The target is ribosome maturation factor RimP from Culicoidibacter larvae, or possibly one domain of it: MFVHEFIDSKHSEIEAIVKQQGAKLYEVSYVREAGNNILRVVVDTEKGIDLDTCVNISDALSVLLDEENTTDDEYFLDVCSPGAEKPLLDIDDVKAAIGNYIAFEFLVPTNGLDEIQGDLEAVNDDVLQVKYNQKGRFKTINVPYNEIKSIRLAVKF

The starting design is a 75-residue minibinder: QNKEEYKKLKQEILELAKKLAKKKPKRIIIEVSPGSPPYYYGVIKVKKGRIVVVYPYQDEETLKEIIEKLKKALQ

The site centres on the target strand from Tyr75 to Cys80, which pairs with the binder's third strand through backbone hydrogen bonds. On one side, the binder's first helix faces target Asn36, Ile38 and Phe76. On the other, a helical surface of the target presents nonpolar Leu51 and Val55, then acidic Asp59 and Asp66. All structures and outcomes here are computed predictions, untested by experiment. Each candidate carries substitutions in the parent, the best binder design so far.

When p.Lys10Gln/p.Arg50Trp/p.Val53Leu is introduced into the parent, predicted binding is greatly weakened. The candidate cannot be placed reliably on the target, so its contacts are unknown. In the parent, Arg50 lies against target Leu65 and Tyr75 and forms a salt bridge with Asp66. Tryptophan cannot supply that charge, although any of the substitutions could be responsible.

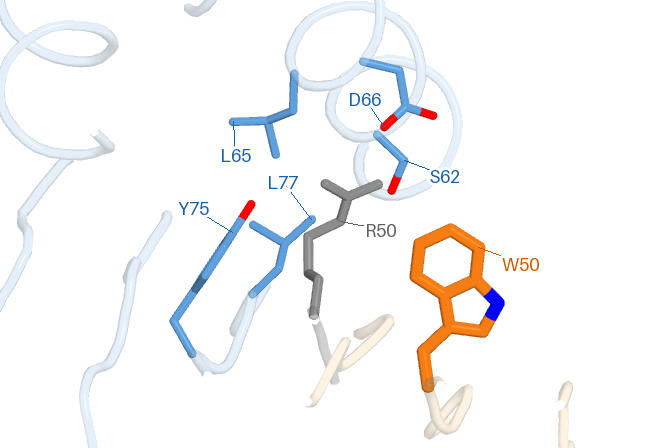
Substitution p.Arg50Trp is overlaid on the parent's pose, with the old side chain gray, the new one orange, and target residues including Leu65, Asp66 and Tyr75 blue. Each close-up shows one of several predicted models, with close polar atoms joined by dashes; the discussion ignores those that don't recur across predictions.

If p.Val32Lys/p.Ile51Glu/p.Val52Lys is engineered into the parent, the target is expected to find it a much looser partner. Again, no dependable complex emerges. Binder Ile51 had rested on target Glu74 and Phe76, and binder Val52 on target Leu77, so charges here probably spoil a largely nonpolar fit. Binder Val32 had no lasting contact, but its replacement might disturb the fold.

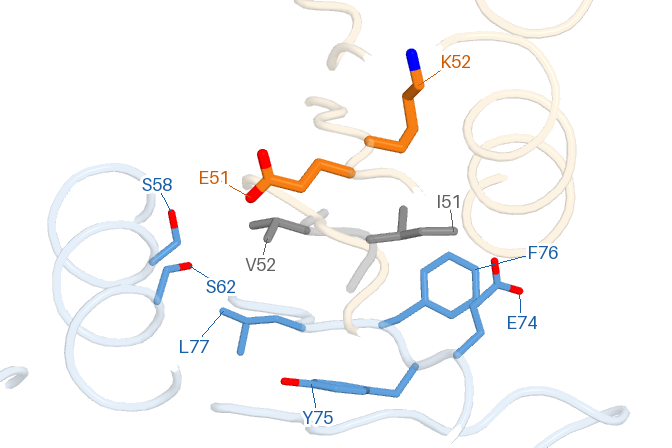
Substitutions p.Ile51Glu/p.Val52Lys are overlaid on the parent's pose beside target Glu74, Phe76 and Leu77.

Predicted binding, given p.Lys10Tyr/p.Tyr57Asn, stays about level. In the binder's helix, Tyr10 removes a positive charge near target Arg40, touches Ile38 and hydrogen-bonds to Asp78. In its loop, Asn57 gives up the bond to the backbone of target Ile49, and neighbouring residues lose bonds to target Ser81. Gains and losses may cancel, and the parent is retained.

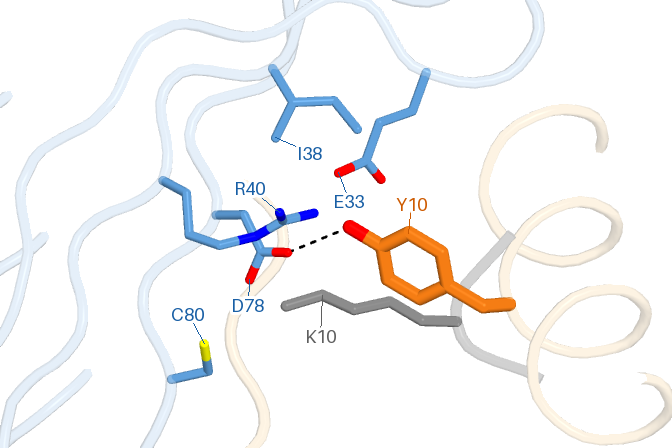
Substitution p.Lys10Tyr is shown with target Ile38, Arg40 and Asp78.

Candidate p.Leu14Tyr/p.Gly49Asn, modelled against the target, shows a gain in affinity. Binder Tyr14 keeps leucine's packing against target Ile38 and Phe76 and adds hydrogen bonds to Arg40 and Asp78. A ring tipped with a hydroxyl seems well suited to this nonpolar patch with a charged rim. In the loop before the binder's third strand, Asn49 adds bonds to the backbone of target Asp72 and Asp73. Either substitution may account for the gain, and both are carried forward.

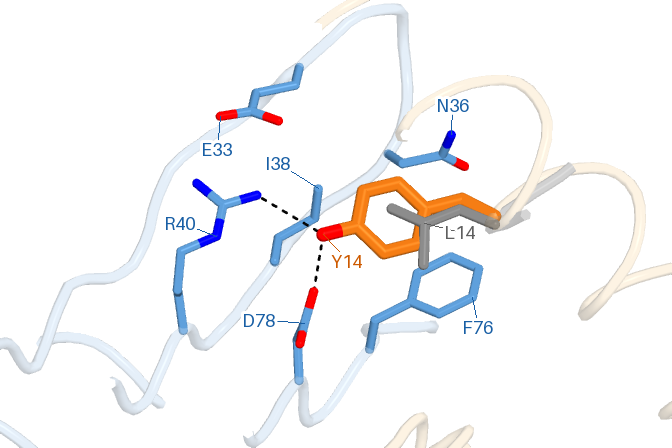
Substitution p.Leu14Tyr is shown with target Ile38, Arg40, Phe76 and Asp78.

When p.Lys45Thr/p.Arg50Met/p.Pro56Leu is introduced into this new parent, predicted binding is weakened. Binder Thr45 and Met50 lose the salt bridges to target Asp59 and Asp66, respectively, though methionine preserves some packing. Binder Leu56 keeps proline's contacts and also reaches target Cys54. The lost charge pairing along the acidic helix is therefore the likelier cause.

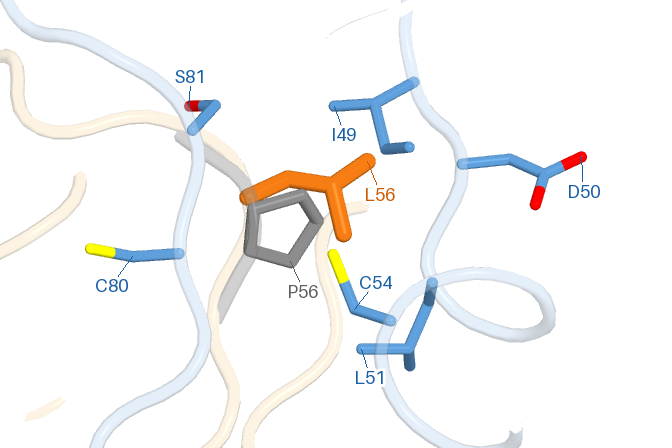
Substitution p.Pro56Leu is shown with target Ile49, Leu51, Cys54 and Ser81.

If p.Gln11Asn is engineered into the parent, the target is predicted to find it a tighter partner. This residue in the binder's first helix keeps its amide but becomes one methylene shorter. It touches target Ala34 both before and after, so the contacts do not explain the gain. The candidate becomes the parent.

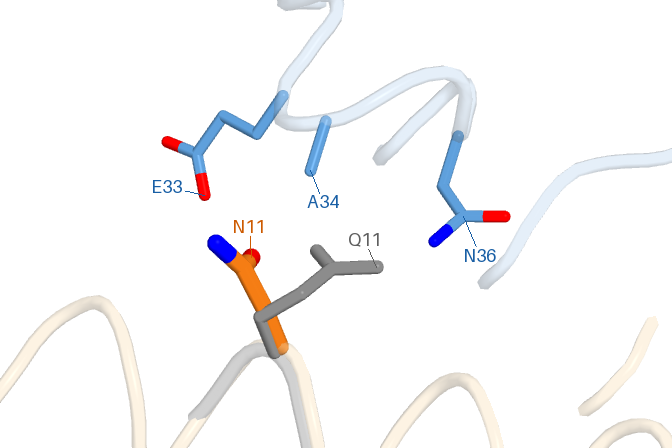
Substitution p.Gln11Asn is shown with target Glu33, Ala34 and Asn36.

Computed binding, given p.Lys45Gln/p.Pro56Ser/p.Tyr57Glu, drops. Binder Gln45 loses lysine's links to target Ser58 and Asp59. Binder Ser56 exchanges packing on target Asp50 and Leu51 for Ile49, whose backbone loses its bond from binder position 57. Binder Val43 also parts from target Val55, so the damage appears to be spread across this flank.

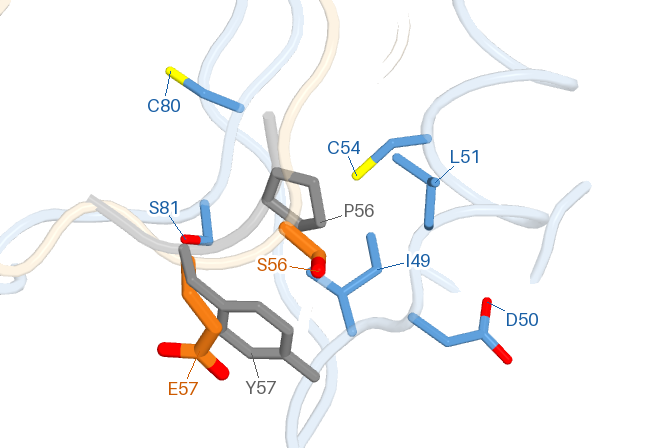
Substitutions p.Pro56Ser/p.Tyr57Glu are shown with target Ile49, Asp50, Leu51 and Ser81.

Candidate p.Gly42Ala shows essentially no change in predicted affinity. This position in the binder's second strand only grazes target Leu51, with or without the methyl group. A new contact between binder Asn49 and target Asp73 brings no evident benefit, and glycine stays.

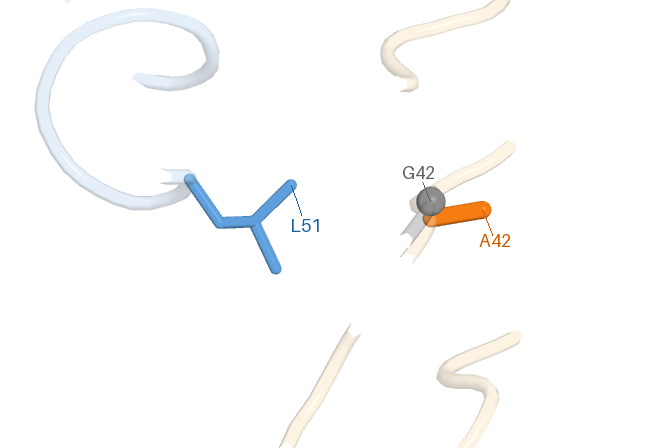
Substitution p.Gly42Ala is shown with target Leu51.

When p.Lys18His is introduced into the parent, modelled binding is weakened. From the binder's helix, Lys18 lies across target Phe76 and hydrogen-bonds to Asn36. Histidine gives up both for a bond to target Glu74. Lysine's long, flexible chain probably fits better because it can cover the ring while its tip reaches a polar partner.

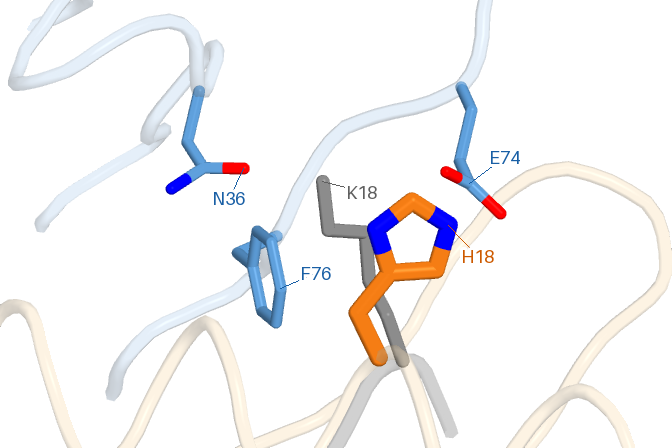
Substitution p.Lys18His is shown with target Asn36, Glu74 and Phe76.

If p.Lys47Glu/p.Gln58Gly is engineered into the parent, the expected result is a looser partner for the target. Reversing the charge at binder loop position 47 breaks a salt bridge with target Asp66 and, despite a new bond to Ser62, puts a carboxylate near Asp59. Binder Gly58 loses glutamine's packing on target Cys80 and its bond to the Ser81 backbone. Repulsion and lost contact may both contribute.

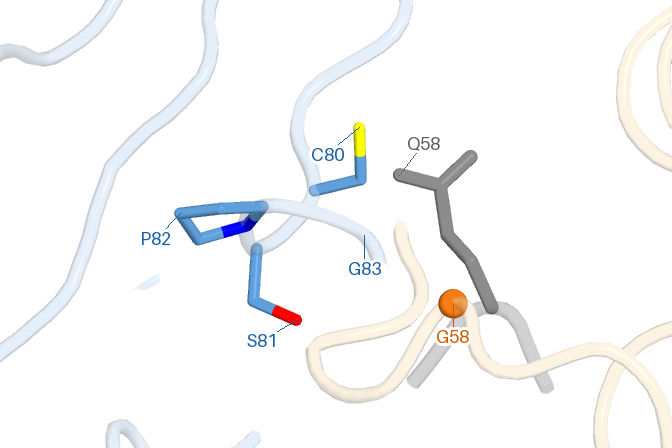
Substitution p.Gln58Gly is shown with target Cys80 and Ser81.

Predicted binding, given p.Asn49Phe/p.Tyr57Met, drops sharply. Binder Phe49 keeps its main-chain bond to target Tyr75 but cannot bond to the backbone of Asp72 and Asp73. Binder Met57 likewise loses the bond to target Ile49. Nonpolar side chains seem poor partners for the exposed backbone of these target loops, though the two effects cannot be separated.

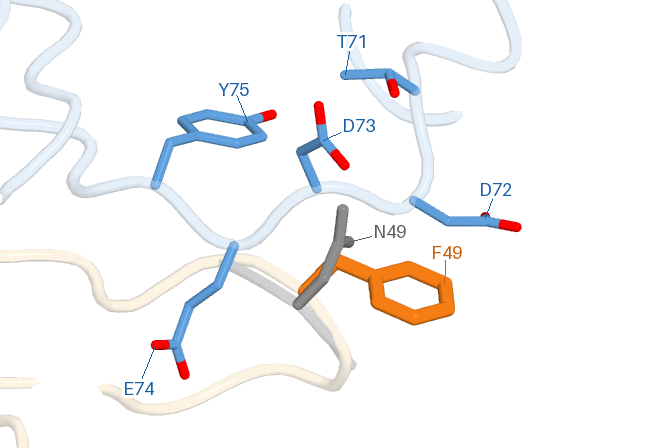
Substitution p.Asn49Phe is shown with target Asp72, Asp73 and Tyr75.

Candidate p.Ile51Thr/p.Val54Tyr, modelled against the target, shows a large loss in affinity. Binder Thr51 preserves strand pairing and contact with target Phe76. Binder Tyr54 leaves target Val55 and reaches Leu51 and Val79, while nearby packing is lost, along with the backbone bond between binder Tyr55 and target Val79. The bulky ring plausibly wedges this end of the interface apart.

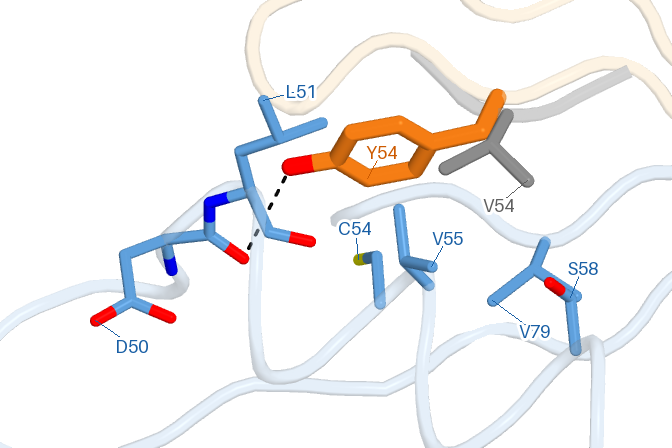
Substitution p.Val54Tyr is shown with target Leu51, Cys54, Val55 and Val79.

When p.Ala21Lys/p.Val46Ile/p.Tyr55Ile is introduced into the parent, predicted binding is improved. Binder Lys21 reaches from the helix to form a salt bridge with target Glu74, where alanine made no steady contact. Binder position 46 remains out of contact, and Ile55 keeps the backbone bond to target Val79 while giving up tyrosine's contacts with Asp78. The salt bridge is an attractive explanation, but it is not tested alone. All three substitutions are carried forward.

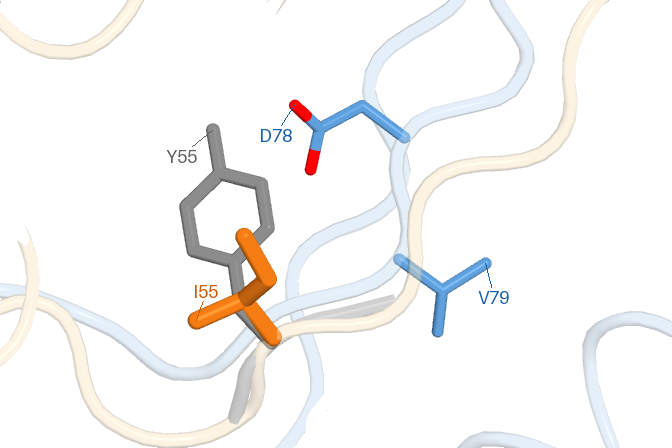
Substitution p.Tyr55Ile is shown with target Asp78 and Val79.

If p.Tyr41Trp is engineered into this parent, the target is expected to find it much the same partner. The larger ring on the binder's second strand only brushes target Leu51, against which tyrosine had packed, while binder Lys21 gains packing on target Glu74. Extra bulk offers no apparent advantage here and is not kept.

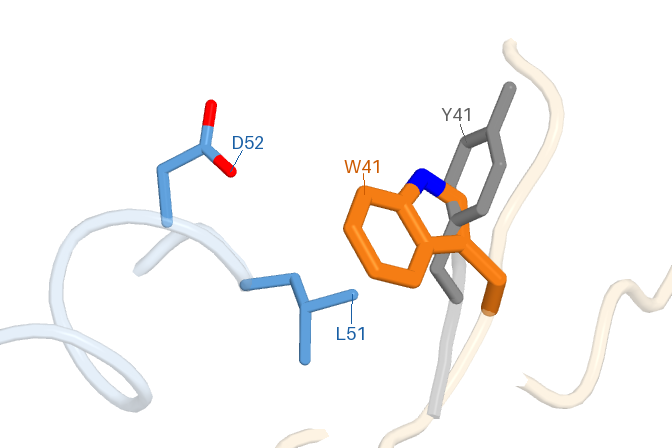
Substitution p.Tyr41Trp is shown with target Leu51 and Asp52.

Computed binding, given p.Lys18Glu/p.Asn49Gln/p.Val54Ile, drops. Binder Gln49 adds a bond to the backbone of target Thr70, and binder Ile54 adds contact with target Ser58. However, binder Glu18 all but leaves target Asn36 and Phe76, and binder Glu15 loses its own bond to that asparagine. Together with the histidine result, this points to the loss of Lys18 as a likely cause.

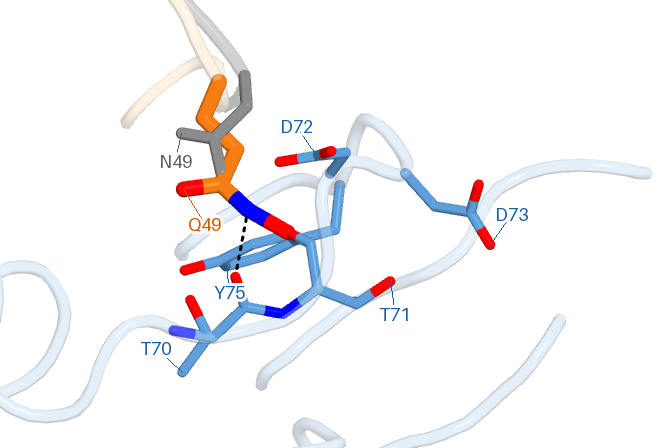
Substitution p.Asn49Gln is shown with target Thr70, Thr71 and Tyr75.

Candidate p.Asn49His/p.Val53Lys/p.Pro56Val shows a large loss in predicted affinity. Binder Lys53 gains a salt bridge with target Asp78 but no longer covers Phe76. Binder His49 loses bonds to target Thr71 and Tyr75, and binder Val56 loses those to target Ser81. A new charge pair apparently cannot make up for fraying at both ends of the paired strand.

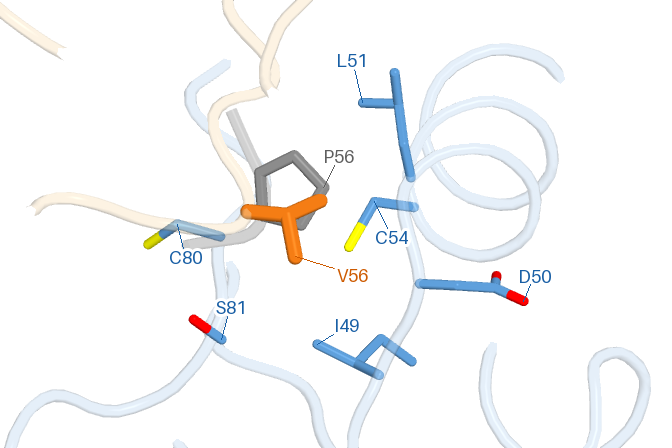
Substitution p.Pro56Val is shown with target Ile49, Asp50, Leu51 and Ser81.

When p.Tyr14Val/p.Tyr57Ser is introduced into the parent, modelled binding is weakened. Binder Val14 touches target Asn36 and Phe76 but loses Ile38 and the hydrogen bonds to Arg40 and Asp78. Binder Ser57 no longer holds target Ile49. Both side chains are probably too short to reach the tyrosines' partners, and new bonds elsewhere do not compensate.

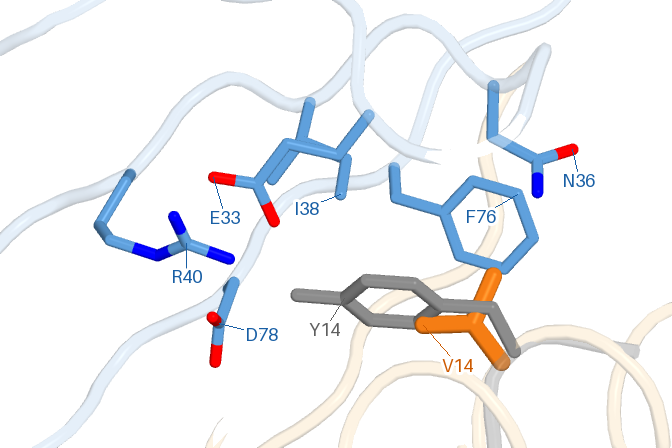
Substitution p.Tyr14Val is shown with target Ile38, Arg40, Phe76 and Asp78.

If p.Pro56Arg/p.Gln58Arg is engineered into the parent, the target is predicted to find it a looser partner. Binder Arg56 trades packing on target Leu51 and Cys54 for contacts with Ile49 and Asp50, and binder Tyr41 also leaves target Leu51. Binder Arg58 shifts from target Cys80 toward Pro82 and Gly83. Long, charged side chains seem to cover this nonpolar corner less well.

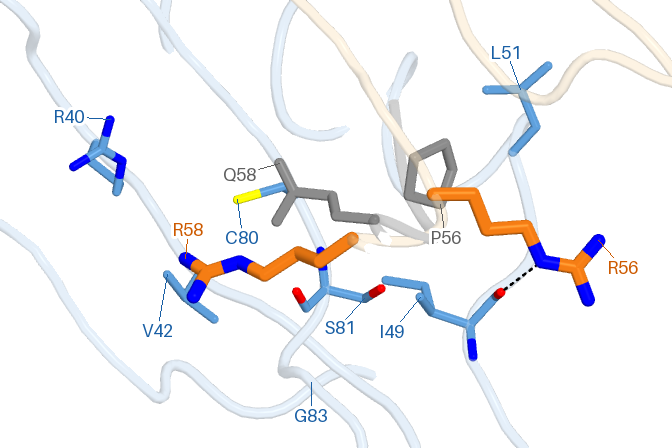
Substitutions p.Pro56Arg/p.Gln58Arg are shown with target Ile49, Leu51, Cys80 and Ser81.

The best design overall carries p.Gln11Asn/p.Leu14Tyr/p.Ala21Lys/p.Val46Ile/p.Gly49Asn/p.Tyr55Ile. Its interface is modelled with confidence, and it is predicted to bind far better than the starting design. Its sequence is: QNKEEYKKLKNEIYELAKKLKKKKPKRIIIEVSPGSPPYYYGVIKIKKNRIVVVIPYQDEETLKEIIEKLKKALQ

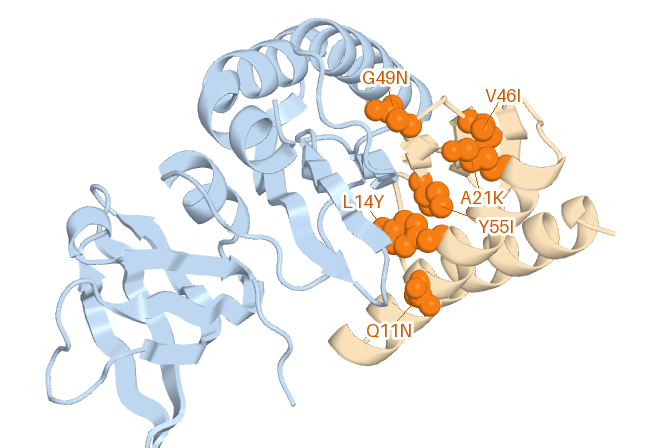
The whole complex is shown with the target pale blue, the binder pale orange, and side chains that differ from the start as orange spheres.

Against this target, the predictions favor a binder whose residues 49 to 56 pair along the target backbone from Tyr75 to Ser81. Binder positions 51 to 54 suit isoleucine and valine, which pack against target Phe76, Leu77 and the nearby helix. Candidates that put a charge or a large ring there fare much worse, although each carries other substitutions too. At the ends of this strand, the favored binder residues are Asn49, which bonds to target backbone, and Pro56, which fits against target Leu51 and Cys54. Binder Tyr57 and Gln58 add further bonds to the target's main chain.

On the binder's helix, the predictions favor the shorter amide of Asn11, a tyrosine at 14 that both packs and hydrogen-bonds, and a lysine at 18 spanning target Phe76 and Asn36. They also favor positive charges facing the target's acids: binder Lys21 near target Glu74, binder Lys45 near target Asp59, and binder Lys47 and Arg50 near target Asp66. The changes to avoid are those that remove or reverse these charges, put nonpolar groups against exposed target backbone, or gain a side-chain contact at the expense of strand pairing.